Nanobody design against the Trichuris trichiura macrophage migration inhibitory factor homolog

Target sequence: MPIFTFSTNVPSENISVDFLKSTSKLIAGMLGKPESYVAVHINGGQKITFGGTDAPAGFGQLLSLGGVGGEKNRSHSAKLFKHLTDGLGIPGNRMYINFVDMRGSDVGYNGSTF

Starting nanobody: QVQLQESGGGLVQAGGSLRLSCVASGRIDDDYDMVWFRQAPGKERKFVAAIERHITFYAESVKGRFTISRDNAKNTVHLQMNSLKPEDTAVYYCHSLDLRTGDEYWGKGTQVTVSS

This is the structural model for those sequences.
């Protein structure tokens, strides 16, 4: 189970379904998990400031049952930031991503928990 | 450090069944994701089924025909394959991810051949 959520002031029309799919593949690959586990939500056209300005920016979370935490997050950050910069044009110094290692009992799926 | 060994492959006629097993040399408890992949000749490796803790996931092409299960006490994961079709012909690989370390382990694969 990974969930990636990301909010940005980049216009929604600049965020394609193909970019969502490529983001899903990236997350599966970097976590070593099947893509069928992965959920991606990228919300464009949002009202966001970073450092007091409204230039391109974004923030989000990668939540996972394992595979995140500690030194692993440095590698995840490098891959995610490159992907978002290349695809959305957001400079790396205008994004935050929170990495969250989740407990199975805190994650619901199909009417139960992990 | 974990070594995975698949078994149970073979030749079977369409409509038949096979049961694959993946035995680990060490512990593969609920802190390990276990996945079956398959690779047909000349094609990309594809997801078949996975179990994360006790939650199961299936590729659309195998839903209702294949069942993944794990036996943590025996360090074993199974893939029950029913109603086999020629398009299920592939080398089946077992994959393990240690959720605490991010370490990945692969088996060497077992051949499944479904004749028409």
């Amino acid at each position: 189970m990974p969930i990636f959520t990301f909010s940005t002031n980049v216009p929604s029309e600049n965020i394609s379904v193909d970019f969502l799919k490529s983001t899903s593949k990236l997350i599966a690959g970097m976590l070593g998990k099947p893509e069928s586990y992965v959920a991606v939500h990228i919300n464009g056209g949002q009202k966001i400031t970073f450092g007091g300005t409204d230039a391109p920016a974004g923030f989000g979370q990668l939540l996972s049952l394992g595979g995140v935490g500690g030194e692993k997050n440095r590698s995840h950050s490098a891959k995610l930031f490159k992907h978002l910069t290349d695809g959305l044009g957001i400079p790396g110094n205008r994004m935050y991503i929170n990495f969250v290692d989740m407990r199975g009992s805190d994650v619901g799926y199909n009417g139960s928990t992990f | 450090q974990v070594q995975l060994q698949e078994s149970g492959g073979g030749l079977v006629q369409a409509g038949g069944s096979l049961r694959l097993s993946c035995v680990a040399s060490g512990r593969i408890d609920d802190d390990y994701d276990m996945v079956w992949f398959r690779q047909a000749p000349g094609k990309e490796r594809k997801f078949v089924a996975a179990i994360e803790r006790h939650i199961t996931f299936y590729a659309e092409s195998v839903k209702g025909r294949f069942t993944i299960s794990r036996d943590n006490a025996k360090n074993t994961v199974h893939l029950q394959m029913n109603s086999l079709k020629p398009e299920d012909t592939a080398v089946y690989y077992c994959h393990s991810l240690d959720l605490r370390t991010g370490d990945e382990y692969w088996g060497k694969g077992t051949q499944v051949t479904v004749s028409s």

The site on this whipworm protein combines loop residues (Met1, Gly32 to Pro34, Leu65 to Gly67, Tyr109, Thr113 and Phe114) with helical ones (Leu31, Ser36, Tyr37 and Lys72). At the start, the nanobody's CDR2 lies against target Tyr37, Tyr109 and Phe114. CDR1 meets target Lys33 and Pro34, while CDR3 runs past Lys33, Gly66 and Gly67 to Lys72.

All structures and binding outcomes here are computed predictions, not measurements. Numbering is sequential along each chain and follows no antibody scheme. Swapped residues belong to the nanobody, and the residues they contact belong to the target. Each mutant is compared with the parent sequence, meaning the best design up to that point.

1. The first mutant combines I55V and E104Q. Ile55 in CDR2 packs against target Tyr109 and Phe114, and Glu104 in CDR3 grazes Gly32. The predicted effect is positive, and both swaps enter the parent sequence. Val55 and Gln104 keep the same partners, while nanobody Arg100 loses its backbone hydrogen bond to Lys72. The contacts do not explain the gain or show which swap supplies it.

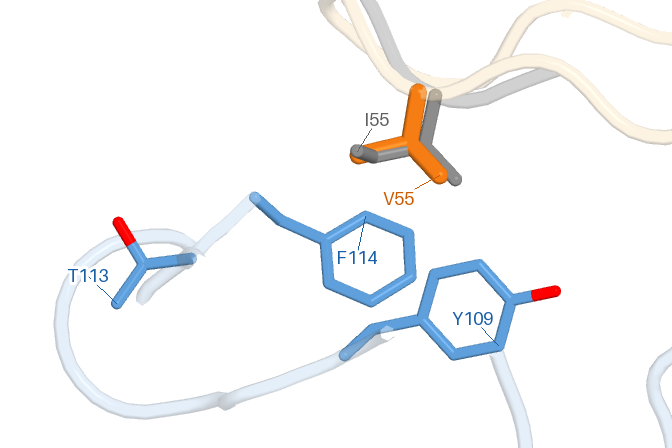
I55V beside target Tyr109, Thr113 and Phe114, with the old side chain gray, the new one orange and target residues blue. These views use one predicted model apiece and draw its polar contacts as dashes; the text counts only contacts that most of the models share.

2. L99Q and R100W change neighbors in CDR3. Leu99 rests on target Gly66 and forms a backbone-to-backbone hydrogen bond with Gly67, while Arg100 only brushes Lys72. The predicted effect is strongly negative. No reliable binding pose emerges. A polar group at 99 or a bulky ring at 100 could unsettle the loop.

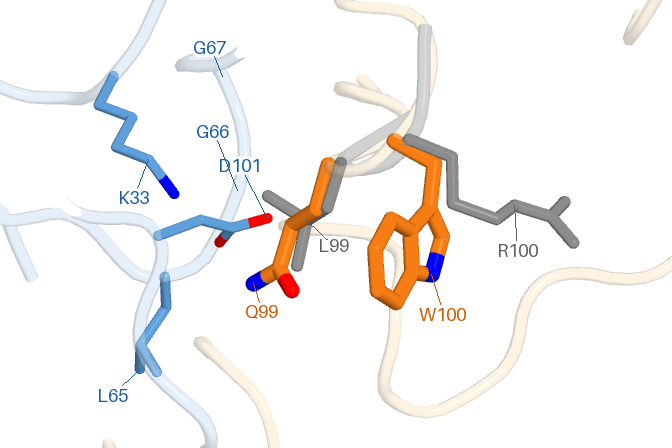
L99Q and R100W near target Lys33, Leu65, Gly66 and Gly67.

3. H54K replaces a CDR2 histidine that hydrogen-bonds to the backbone of target Thr113 and leans on Phe114. The predicted effect is neutral, so the parent sequence stays. Lys54 keeps the Phe114 contact without the hydrogen bond, which suggests that the bond contributes little.

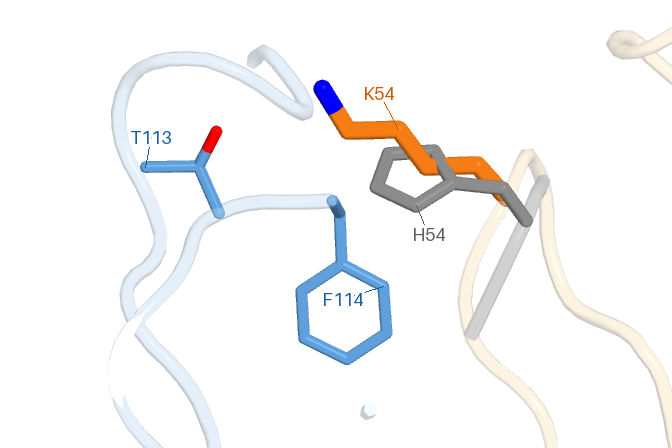
H54K with target Thr113 and Phe114.

4. Next door, R53L removes an arginine that contacts target Gly104 and Phe114 and hydrogen-bonds to the latter's backbone. Again the predicted effect is neutral, and the swap is not kept. Leu53 touches only Phe114, so the arginine's charge and longer reach appear dispensable.

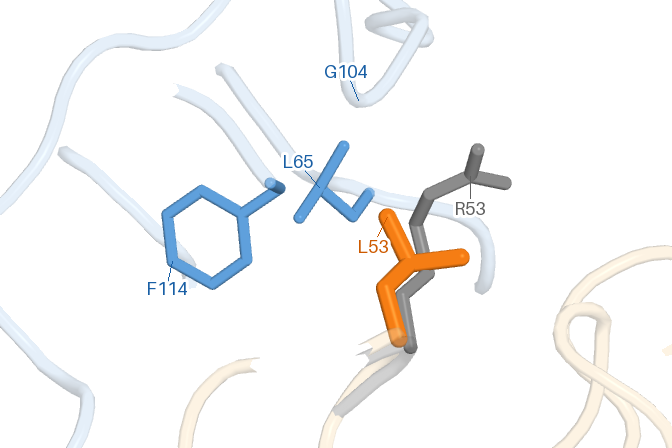
R53L with target Leu65, Gly104 and Phe114.

5. R53H changes the same arginine, together with L97F in CDR3, where Leu97 packs against target Lys33. For this pair the predicted effect is negative. His53 still touches Gly104 and Phe114 but makes no hydrogen bond. Phe97 spreads across Leu31, Gly32, Lys33 and Gly67. Nanobody Asp33 gains contact with Tyr37, while Leu99 comes off Gly66. Since position 53 tolerates leucine, crowding by the new phenyl ring is the likelier cause.

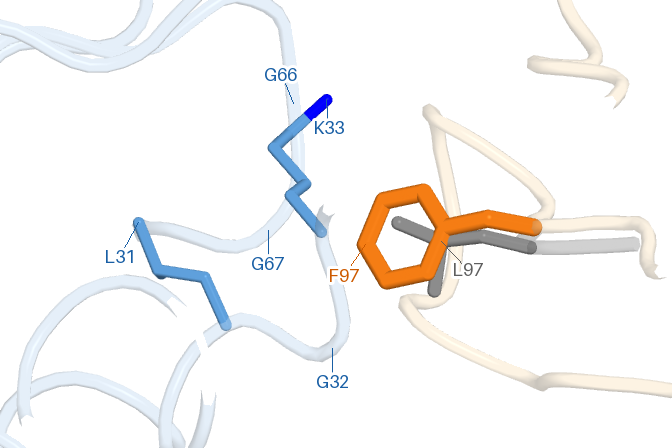
L97F against target Leu31, Gly32, Lys33, Gly66 and Gly67.

6. A50G is paired with H54K. Ala50 in CDR2 lightly touches target Pro34 and Tyr37, and His54 contacts Thr113 and Phe114. The predicted effect is strongly positive, making this mutant the parent sequence. Gly50 skims Tyr37, and Lys54 has no stable partner. In the nanobody framework, Phe47 now packs against Tyr37. Nanobody Arg100 regains its bond to Lys72, and Arg53 leaves target Gly104. H54K alone is neutral, which points to A50G or the combination. Removing the methyl group may let Tyr37 settle against Phe47.

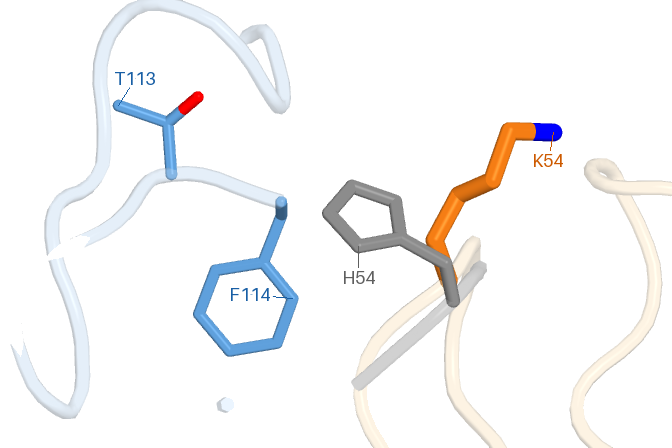
H54K beside target Thr113 and Phe114.

7. L97I swaps the leucine on target Lys33 for its isomer. The predicted effect is negative. Ile97 touches Gly32 as well as Lys33, so lost contact is not the explanation. Branching next to the backbone may suit this part of CDR3 less well.

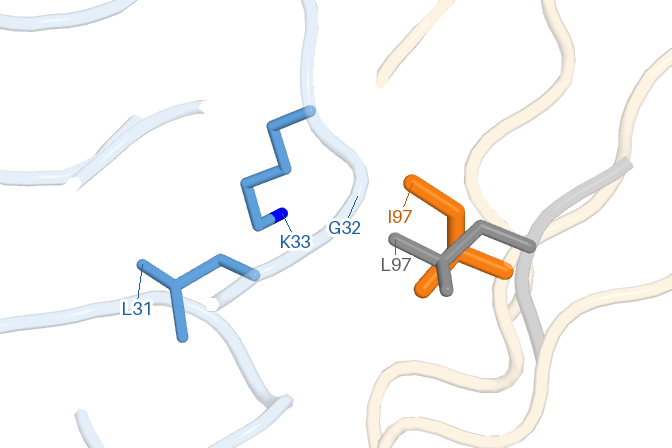
L97I with target Leu31, Gly32 and Lys33.

8. L97R and L99V alter both CDR3 leucines, the first lying on target Lys33 and the second along Gly66 and Gly67. Here the predicted effect is strongly negative, and the nanobody has no well-defined placement. Arginine would bring a positive charge close to Lys33, and valine may distort the backbone that pairs with Gly67. Either could be responsible.

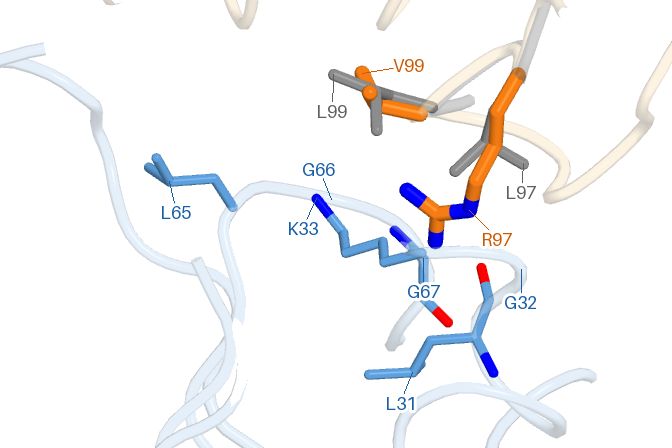
L97R and L99V overlaid on the parent's pose, near target Lys33, Gly66 and Gly67.

9. L97F is combined with Q104L. Leu97 contacts target Lys33, and Gln104 sits at the edge of Gly32. Together they have a negative predicted effect. Phe97 reaches Lys33, Gly66 and Gly67, and Leu104 packs against Gly32. Nanobody Phe47 adds Ser36 and Leu99 adds Leu65, but the hydrogen bonds from Leu99 to Gly67 and Arg100 to Lys72 both disappear. The extra packing seems to come at the cost of CDR3's backbone alignment.

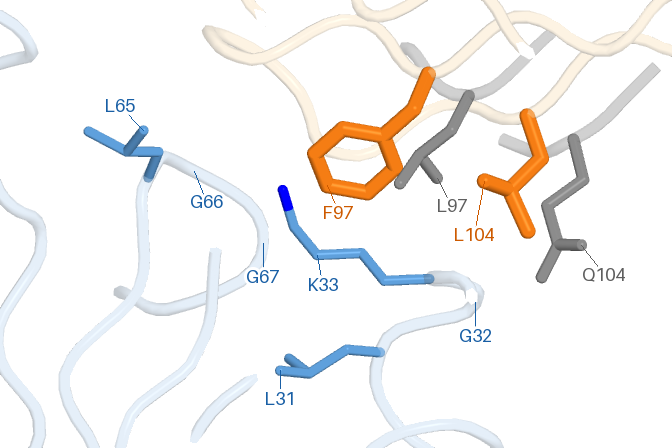
L97F and Q104L with target Gly32, Lys33, Gly66 and Gly67.

10. D33R reverses the charge of a CDR1 aspartate that forms a salt bridge with target Lys33, and L99F enlarges the leucine beside Gly66 and Gly67. The predicted effect is strongly negative, with no dependable pose. Repulsion between the new arginine and Lys33 is plausible, as is a poor fit for the ring at 99.

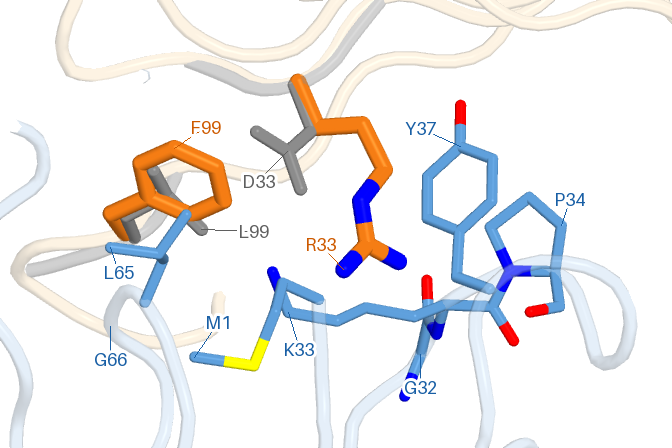
D33R and L99F overlaid on the parent's pose, near target Lys33, Tyr37, Leu65 and Gly66.

11. I51T and F57R both fall in CDR2. Ile51 hardly reaches target Tyr37, whereas Phe57 packs against Tyr37, Tyr109 and Phe114. This mutant's predicted effect is strongly negative, and its docking is uncertain. Putting a charge where a ring sits among aromatic residues is the more obvious problem, though Thr51 might also disturb the loop.

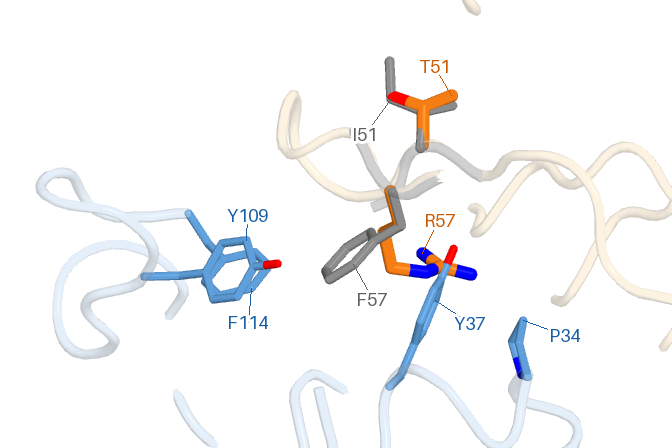
I51T and F57R overlaid on the parent's pose, near target Tyr37, Tyr109 and Phe114.

12. V55N and F57L change two residues that share target Tyr109 and Phe114, with Phe57 also touching Tyr37. The predicted effect comes out negative. Asn55 keeps Phe114 and hydrogen-bonds to the Thr113 backbone but loses Tyr109. Leu57 keeps both tyrosines but loses Phe114, and nanobody Leu97 picks up Gly32. The new hydrogen bond apparently cannot make up for thinner hydrophobic packing.

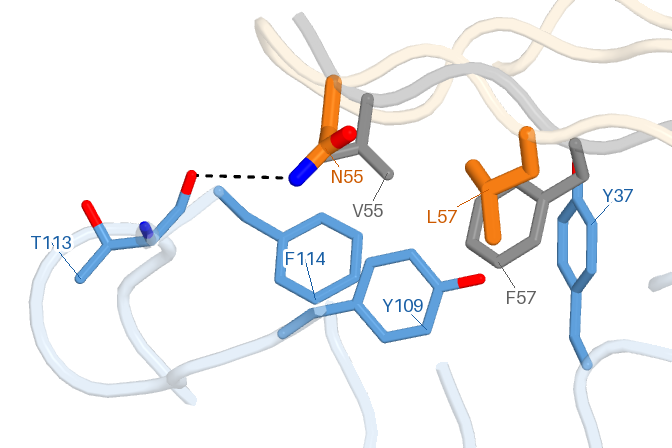
V55N and F57L with target Tyr37, Tyr109, Thr113 and Phe114.

13. F57M and L97S replace the ring that spans the three target aromatics and the leucine on Lys33. Their predicted effect is strongly negative. Met57 reaches Tyr37 and Tyr109 but not Phe114, and Ser97 leaves Lys33, only grazing Leu31 and Gly32. Although nanobody Phe47 gains Ser36, losing nonpolar contact in both loops probably outweighs it.

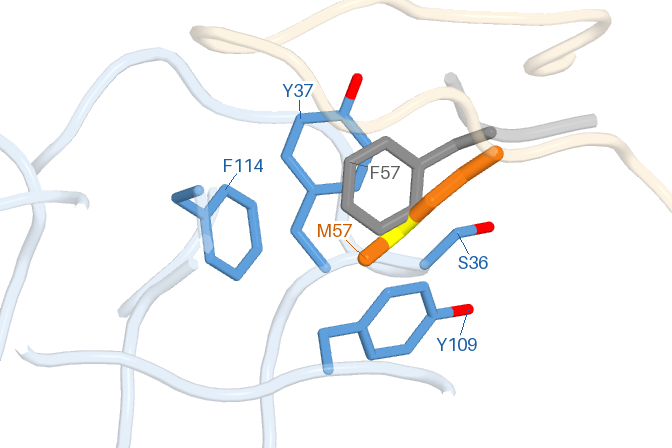
F57M with target Ser36, Tyr37, Tyr109 and Phe114.

14. V55Y enlarges the valine on target Tyr109 and Phe114, while L99A trims the leucine along Gly66 and Gly67. The predicted effect is strongly negative, and no convincing complex forms. Tyrosine may be too large at 55, but every mutant so far that replaces Leu99 also loses its pose.

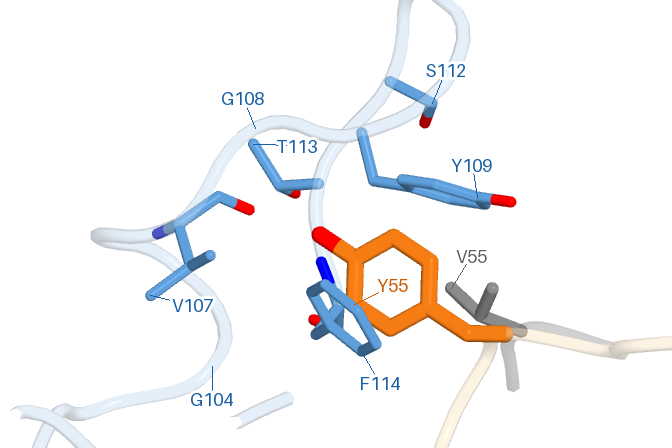
V55Y overlaid on the parent's pose, near target Tyr109, Ser112, Thr113 and Phe114.

15. F57L and L97F exchange residue types between the position on target Tyr37, Tyr109 and Phe114 and the one on Lys33. The exchange has a strongly negative predicted effect. Leu57 again misses Phe114, and Phe97 covers Leu31 to Lys33 plus Gly67. Nanobody Phe47 gains Ser36, but CDR3 loses its hydrogen bonds to Gly67 and Lys72. The drawbacks suspected in mutants 9 and 12 may be adding up.

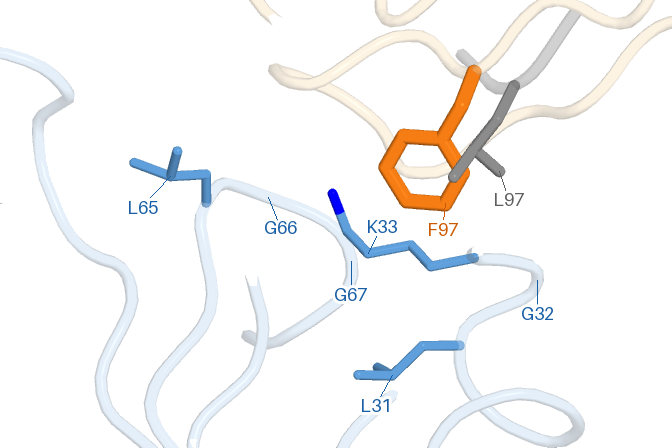
L97F with target Leu31, Gly32, Lys33 and Gly67.

16. V55L and L97M are conservative swaps of the valine on target Tyr109 and Phe114 and the leucine on Lys33. The predicted effect is negative. Both keep their partners, and Leu55 adds Thr113. The contacts offer no clear reason, although side-chain shape or methionine's flexibility could matter.

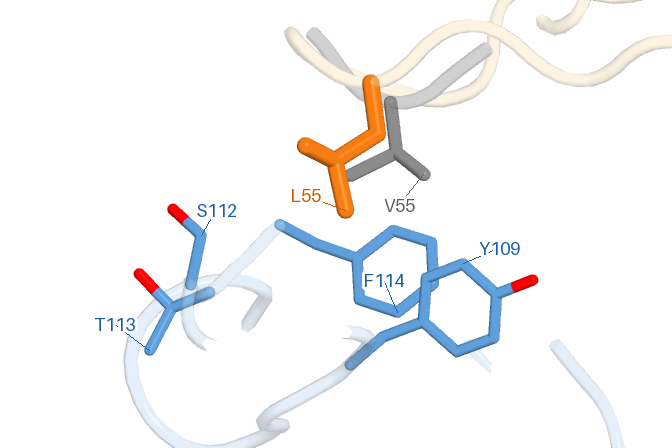
V55L with target Tyr109, Ser112, Thr113 and Phe114.

17. D33N turns the aspartate that forms a salt bridge with target Lys33 into a neutral amide. The predicted effect is positive, and the swap joins the parent sequence. Asn33 makes only light contact with Lys33 and Tyr37. Nanobody Glu52 already pairs with that lysine, so a second acid may cost more to desolvate than it returns.

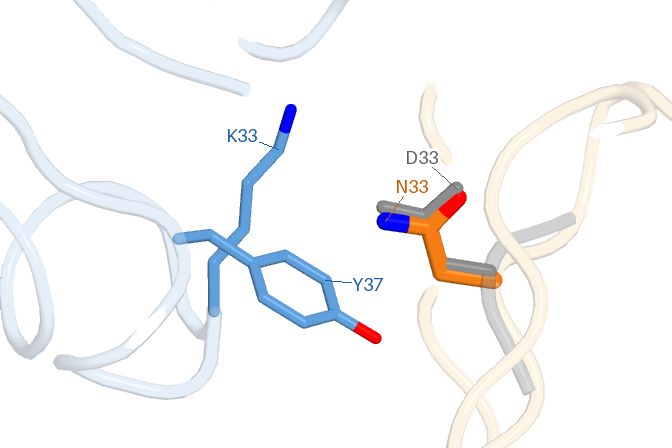
D33N with target Lys33 and Tyr37.

18. L97V and R100T put β-branched residues into CDR3. Leu97 now packs against target Gly32 and Lys33, and Arg100 makes a backbone hydrogen bond to Lys72. The predicted effect is strongly negative, leaving the pose unresolved. Valine may share isoleucine's difficulty at 97, but a contribution from Thr100 cannot be excluded.

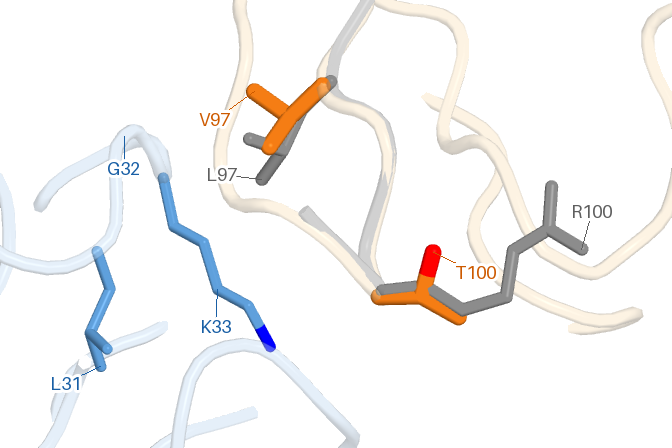
L97V and R100T overlaid on the parent's pose, near target Leu31, Gly32 and Lys33.

The best design is mutant 17, carrying D33N, A50G, H54K, I55V and E104Q. It is predicted to be far better than the starting nanobody, with a confidently modelled interface.

Final nanobody: QVQLQESGGGLVQAGGSLRLSCVASGRIDDDYNMVWFRQAPGKERKFVAGIERKVTFYAESVKGRFTISRDNAKNTVHLQMNSLKPEDTAVYYCHSLDLRTGDQYWGKGTQVTVSS

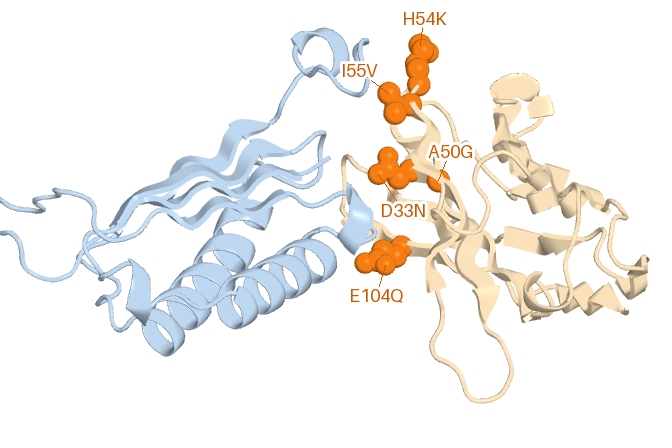
The final complex, with the target pale blue, the nanobody pale orange and side chains that differ from the start as orange spheres.

The predictions favor hydrophobic cover for target Tyr37, Tyr109 and Phe114. On the nanobody, that means phenylalanine at 57, which reaches all three, and a compact valine at 55. Glycine at 50 appears to make room for Phe47 to meet Tyr37, while Val35 and Phe47 cover Pro34. Positions 53 and 54 are more forgiving, and their hydrogen bonds seem optional.

Around target Lys33, the favored arrangement is one acid, Glu52, with neutral asparagine at 33. Glu52 also hydrogen-bonds to the Met1 backbone and packs against Tyr37, Leu65 and Phe114, though no swap tests it.

In CDR3, the predictions favor leucine at 97 against target Gly32 and Lys33, leucine at 99 with its backbone paired to Gly67, and Arg100 beside Lys72. Every mutant altering 57, 97, 99 or 100 fares worse, although only L97I is tested alone. The changes to avoid are therefore removing the ring at 57, replacing either CDR3 leucine, and probably placing arginine near target Lys33. Added contacts are a poor guide when they come with the loss of CDR3's backbone hydrogen bonds.